# Mutating a minibinder against the repressor NicR

The starting design is a helical minibinder of 64 residues that rests its first two helices against NicR, an HTH-type transcriptional repressor from Antarctobacter heliothermus.

Target sequence: MAAGKNAADSLDAMTLPGLKEVRQSPGYLIRRAHQQATAAYVAELGSGQITGVQFVALVAVAEEGGLSGTVVADRIGYDKMTTSHVLRRLERKALIERRTSLTDRRETLIFATPAGREIVAEVNERLGAVSEKLFRGLDPVEATTLLTILSKMETLARRG

Starting design: SGFFLRIILKSILRDAKEKDDPEKGLKKMRQVWEVAPKDEDNEKVFEKYYKEMEKLYEKKKKKQ

Predicted complex (target, then binder):
């Protein structure tokens, strides 16, 4: 580490990592794991259902009705633009509805419909199978360790 | 709610039933518990499934 501050560091700076090295990086591996999680979700729930992001948003509004789009964005950890697109798609599917705020007529409040709550229940029933498909080939200790580490990373990210 | 820990413990229980190996199942559940977050929901979930595995172990022990 410190011993590399001379000519060796200069030579290393001129050598770029190849694809093999990049494919071993944490960032690459996390992106690939995310792709595998999406594939597991689609395999269990079908591509014609709602997406994972749409599901998270639908859960948030089903859990508590009357949220503004800004509060939904904060709760699901996405920016306002992404959240707006997600909510619009859920509305087109009749899974949520919007009502004008009584206190600010320019603000809409978001509610899950009965159909929306039905979809939440249906997806929740299959989350076990999605998780099993994602962790396929992992020992249960490995799967639990991964969840603990990911949860810790999420907690640290929300503090920052 | 301990939802994801429940999923993992259920898979261990299912595998132990299929392979008739509750001894290995108990060991695996203890190893999982060592790395799992410790909170009230997870403690209740662990106790429930661990007891269920212990019942399988005792039944197998009586057959032998």
């Amino acid at each position: 580490m410190a011993a590399g501050k001379n000519a060796a560091d200069s030579l290393d700076a001129m050598t770029l990592p190849g694809l093999k090295e990049v494919r071993q990086s944490p960032g690459y591996l996390i992106r690939r794991a995310h792709q595998q999680a999406t594939a597991a979700y689609v395999a269990e729930l079908g591509s014609g259902q709602i997406t994972g992001v749409q599901f998270v948003a639908l859960v948030a509004v089903a859990e508590e009705g009357g949220l503004s789009g800004t509060v939904v964005a904060d709760r699901i950890g996405y920016d306002k633009m992404t959240t707006s697109h997600v909510l619009r798609r859920l509305e087109r599917k009749a899974l949520i509805e919007r009502r004008t705020s009584l206190t600010d007529r320019r603000e809409t409040l978001i509610f899950a419909t009965p159909a929306g709550r039905e979809i939440v229940a249906e997806v929740n029933e299959r989350l076990g199978a999605v998780s099993e498909k994602l962790f396929r080939g992992l020992d249960p200790v490995e799967a639990t360790t991964l969840l603990t580490i990911l949860s810790k990373m999420e907690t640290l990210a929300r503090r920052g | 709610s301990g939802f994801f820990l429940r999923i993992i413990l259920k898979s261990i229980l299912r595998d132990a039933k299929e392979k008739d190996d509750p001894e290995k199942g108990l060991k695996k559940m203890r190893q999982v518990w060592e790395v799992a977050p410790k909170d009230e929901d997870n403690e209740k979930v662990f106790e429930k499934y661990y007891k269920e595995m212990e019942k399988l172990y005792e039944k197998k022990k009586k057959k032998q």

All structures and rankings here are computed predictions of binding, not measurements. Residues cited with numbers above 100 belong to the target, and the others to the binder.

On binder helix 1, F3 meets L127, I7 lies against G128, I8 nestles among P140, A143 and T144, I12 touches P140, and R14 forms a salt bridge with E132. On helix 2, K28 pairs with D139, while V32 and V35 cover V141 and T144.

Each step mutates the parent sequence, the best design so far. Mutations carry forward only when the variant ranks higher.

## Step 1: I8F+V35T

I8, set among P140, A143 and T144, becomes aromatic, while V35, which covers V141 and T144, gains a hydroxyl. The variant ranks lower, and its placement on the target is uncertain. The ring may crowd its site, or threonine may weaken a nonpolar contact.

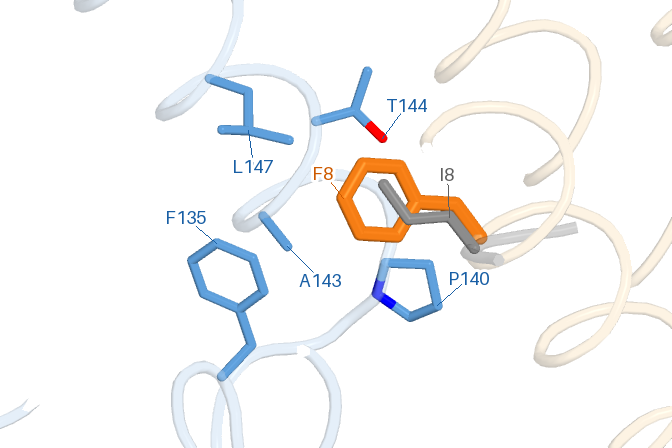
I8F near F135, P140, A143, T144 and L147, with the old side chain gray, the new one orange and target residues blue. Each close-up shows one of several predicted models, with close polar atoms joined by dashes; the discussion ignores those that don't recur across predictions.

## Step 2: I7V+P37L

I7, against G128, loses a methyl group, and loop residue P37, which grazes T148, becomes leucine. This pair ranks far higher and becomes the parent sequence. V7 touches E132 as well as G128, and L37 brushes T148 and S151. Valine may let the helices settle together, or replacing proline may relax the loop, but their contributions are not separated.

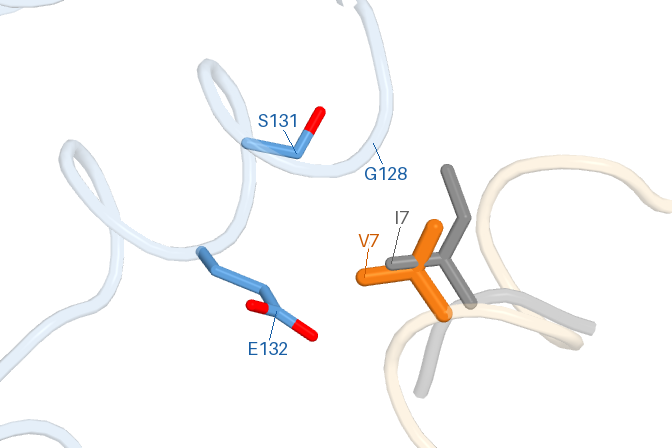
I7V beside target residues G128, S131 and E132.

## Step 3: K28L+L37F

Leucine replaces K28, which pairs with D139 and touches P140, and phenylalanine replaces L37 near T148 and S151. The result ranks lower. L28 keeps P140 but cannot form the salt bridge, a loss that probably outweighs the new backbone hydrogen bond between F37 and T148.

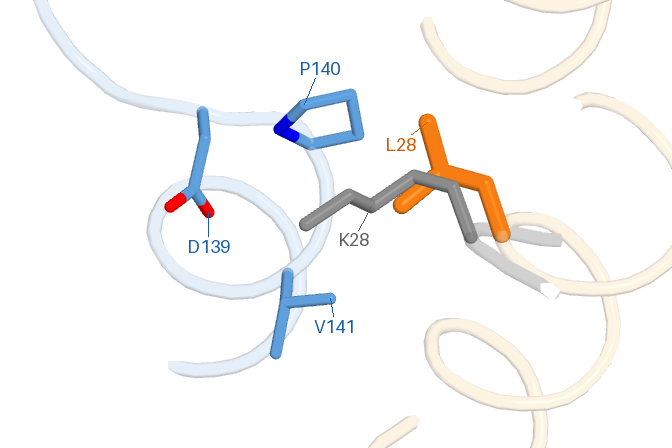
K28L with target residues D139, P140 and V141.

## Step 4: F3L

Near the start of helix 1, F3 lies on L127 and G128. Changing it to leucine gives a design that ranks higher, so the mutation is kept. L3 touches only L127, which suggests that the fit of a smaller aliphatic side chain matters more here than the ring's extra reach.

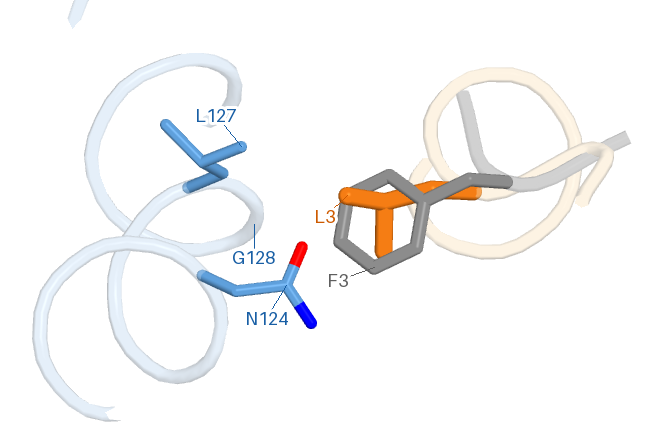
F3L facing target residues N124, L127 and G128.

## Step 5: L3N+R14K+Q31Y

L3, on L127, turns polar, and R14, the partner of E132, becomes lysine. On helix 2, tyrosine replaces Q31, which just reaches V141. Together they rank far lower, with no reliable bound arrangement. Losing the nonpolar contact or disturbing the salt bridge could be responsible, as could the added ring.

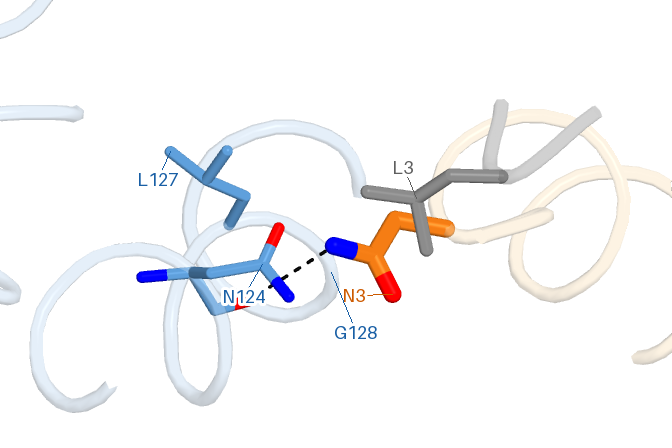
L3N near target residues N124, L127 and G128.

## Step 6: I12V+V32I

I12, on P140, shrinks by a methyl group, while V32, on P140, V141 and T144, grows by one. The ranking hardly moves, and the parent sequence stays. Both residues keep their partners, and binder F4 picks up L147. These sites appear to tolerate modest changes in size.

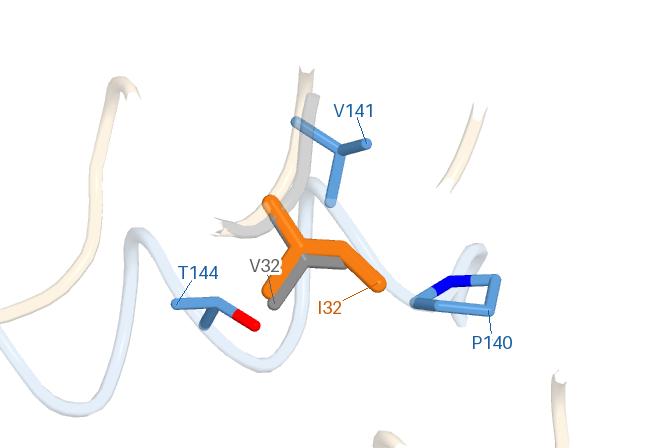
V32I over target residues P140, V141 and T144.

## Step 7: L5F+I8N

On helix 1, phenylalanine replaces L5, which skims T144, and asparagine replaces I8 among P140, A143 and T144. The design ranks far lower. F5 now rests on T144, F4 reaches L127 and L147, and N8 hydrogen bonds to T144. These additions apparently cannot make up for the lost hydrophobic packing of isoleucine.

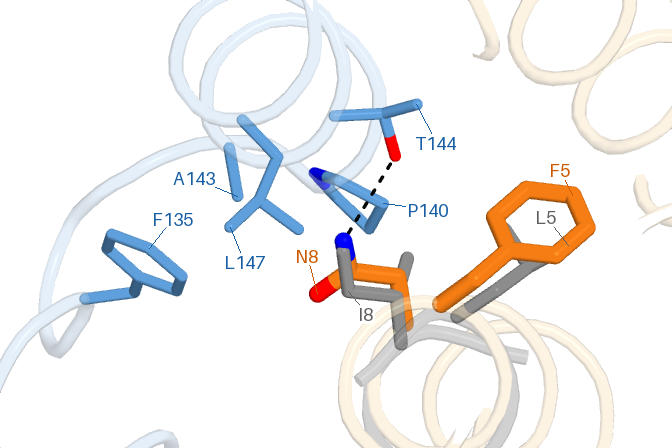
L5F+I8N with target residues F135, P140, A143, T144 and L147.

## Step 8: A36H+L37M

In the loop after helix 2, A36 lightly touches T144 and T148, and L37 by now sits against T148 and S151. With histidine and methionine in their places, the variant ranks far lower and cannot be placed with confidence. Histidine may be too bulky so near the target helix, though methionine could also contribute.

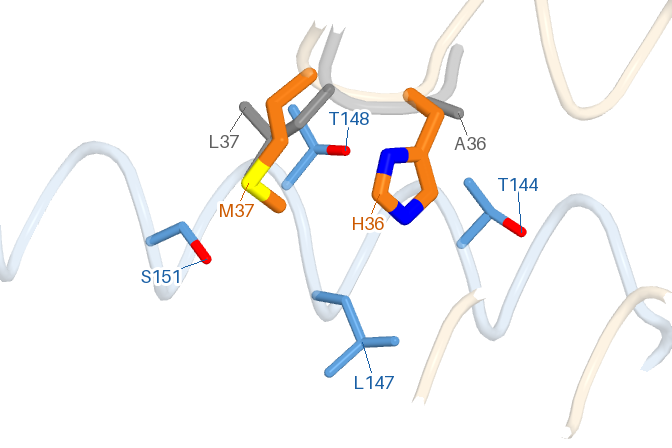
A36H+L37M beside target residues T144, L147, T148 and S151.

## Step 9: L3A+I8M+R14I

Three contacts of helix 1 change: L3 on L127, I8 on P140, A143 and T144, and R14 opposite E132. The combination ranks far lower. Neither A3 nor I14 holds a lasting contact, and M8 loses T144, although F4 gains L147. The likely cost is thinner packing combined with a missing salt bridge.

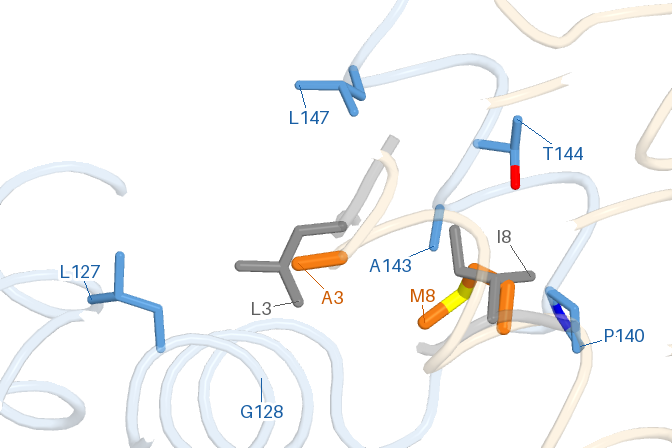
L3A+I8M with target residues including L127, P140, A143 and T144.

## Step 10: L3I+F4A+K28R

L3, on L127, becomes isoleucine, its neighbor F4, on S131, is cut back to alanine, and K28, paired with D139, becomes arginine. This variant ranks far lower than the parent sequence. I3 and R28 keep those partners, while A4 contacts F135 and L147 instead of S131. Removing the ring may leave the interface poorly filled.

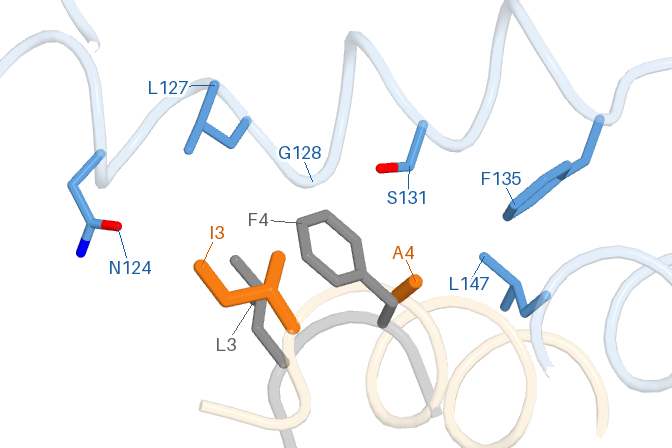
L3I+F4A near target residues L127, S131, F135 and L147.

## Step 11: S11M+I12V+K51A

On helix 1, S11 grazes P140 and I12 rests on it, while K51 on helix 3 has no stable target contact. Mutated to methionine, valine and alanine, they give a design that ranks higher, and all three carry forward. M11 brushes E132, V12 keeps P140, A51 stays off the target, and V7 adds S131. Since I12V was part of a neutral pair in step 6, the other mutations may matter more, but these small contact changes do not settle it.

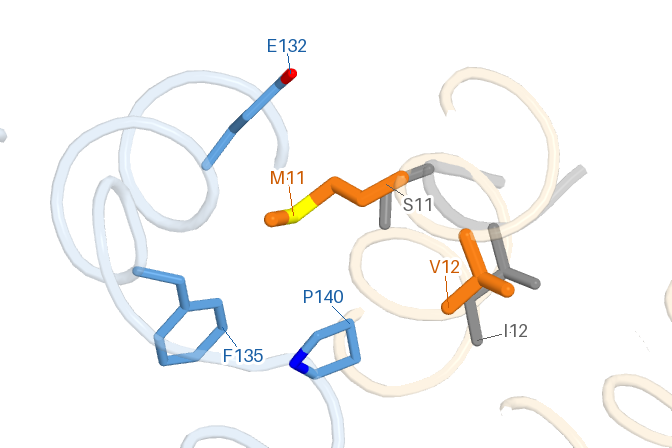
S11M+I12V beside target residues E132, F135 and P140.

## Step 12: V32M

V32, which covers P140, V141 and T144 from helix 2, becomes the longer methionine. It ranks about the same and is not kept. M32 holds the same partners, V35 trades V141 for T145, and L37 loses T148. As with isoleucine earlier, position 32 seems to accept a larger nonpolar side chain without benefiting.

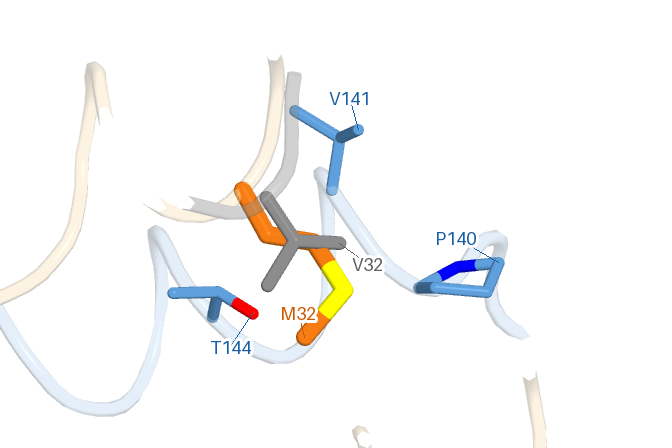
V32M against target residues P140, V141 and T144.

## Step 13: V7I+I8L

V7, touching G128, S131 and E132, returns to isoleucine. I8, whose partners now include F135 alongside P140, A143 and T144, becomes leucine. The pair ranks far lower. I7 loses E132, both L8 and K28 lose P140, and F4 leaves S131. Because hydrophobic character is preserved, size and branching probably govern how helix 1 sits.

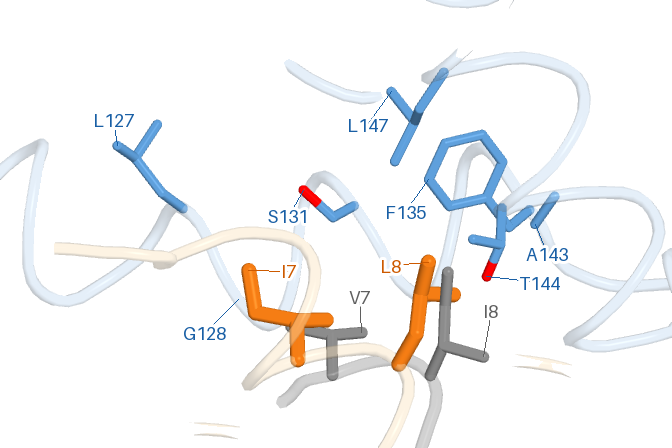
V7I+I8L with target residues including G128, S131, F135, A143 and T144.

## Step 14: L3F+R14K+L56E

L3, on L127, reverts to phenylalanine, and R14, paired with E132, becomes lysine. Glutamate replaces L56, which lies off the interface on helix 3. The outcome is a lower rank. F3 regains G128, but K14 forms no salt bridge, V7 loses G128 and E132, and L37 loses T148. Step 4 suggests the ring is part of the cost, and the missing bridge may add to it. E56 remains out of contact.

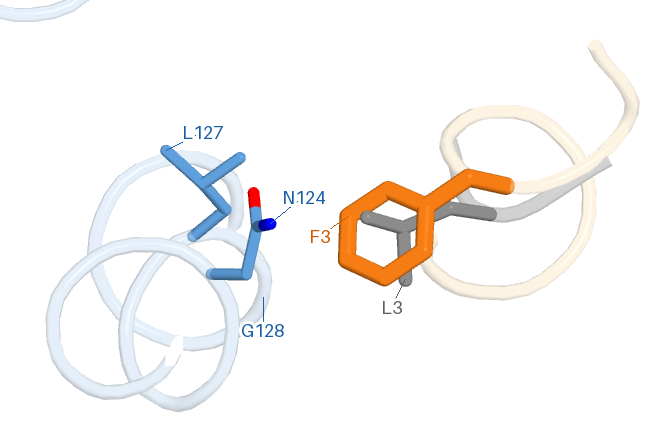
L3F opposite target residues N124, L127 and G128.

## Step 15: I8K

Lysine replaces I8 amid F135, P140, A143 and T144. This single mutation ranks far lower, and no dependable complex emerges. The likely reason is the cost of burying a charge in a largely nonpolar site.

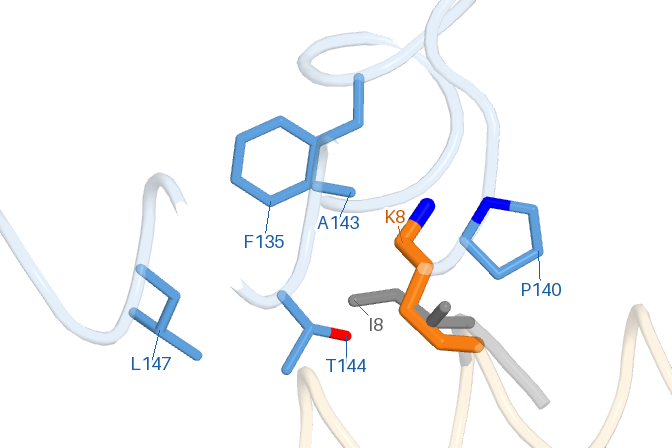
I8K among target residues F135, P140, A143, T144 and L147.

## Step 16: F4L+M11A+K28R

F4, on S131, becomes leucine, M11, just reaching E132, becomes alanine, and K28, on D139 and P140, becomes arginine. The three together rank far lower. L4 shifts to L147, A11 loses touch with the target, and R28 keeps the salt bridge but not P140. Step 10 also combines loss of the ring with K28R, so either change could underlie both results.

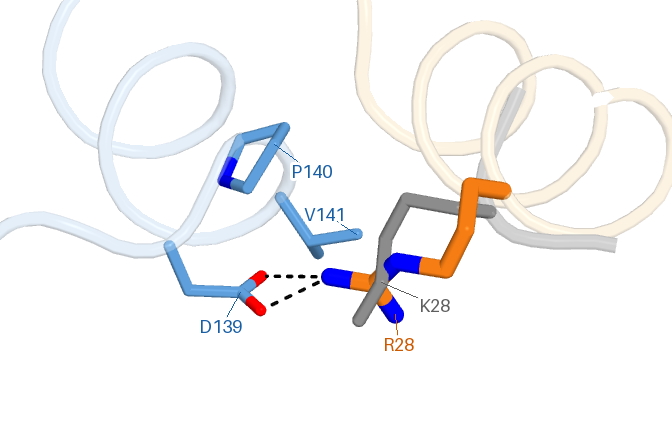
K28R beside target residues D139, P140 and V141.

## The final design: F3L+I7V+S11M+I12V+P37L+K51A

The design from step 11 is the best overall. It ranks far higher than the start, and its interface is predicted with confidence.

Final sequence: SGLFLRVILKMVLRDAKEKDDPEKGLKKMRQVWEVALKDEDNEKVFEKYYAEMEKLYEKKKKKQ

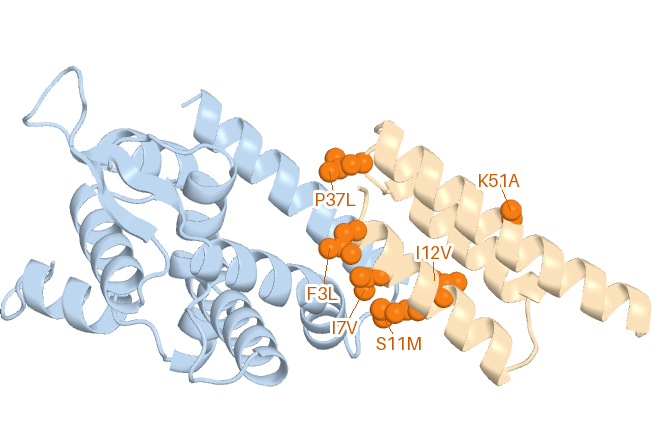
The final complex, with the target pale blue, the binder pale orange and side chains that differ from the start as orange spheres.

## What this target wants from a binder

The predictions favor closely fitted nonpolar side chains along the target's helices, flanked by salt bridges. At the center, I8 contacts F135, P140, A143 and T144. Every variant replacing it ranks lower, although only lysine is tested alone. Nearby, leucine is preferred to phenylalanine at position 3, against L127, and the best designs keep F4 on S131 and a compact V7 against G128.

Positions 12 and 32 cover the surface around P140 and appear to tolerate some variation in nonpolar size. V35 and L37 extend the interface toward T148 and S151, with a backbone hydrogen bond between V35 and T148 and a small alanine at position 36. The favored charge pairs are R14 with E132 and K28 with D139.

The predictions argue against charge, polarity or altered shape at position 8. With less certainty, because the mutations come in groups, they also disfavor removing the ring at 4, placing a tiny or polar residue at 3, adding bulk at 7 or 36, and giving up either salt bridge.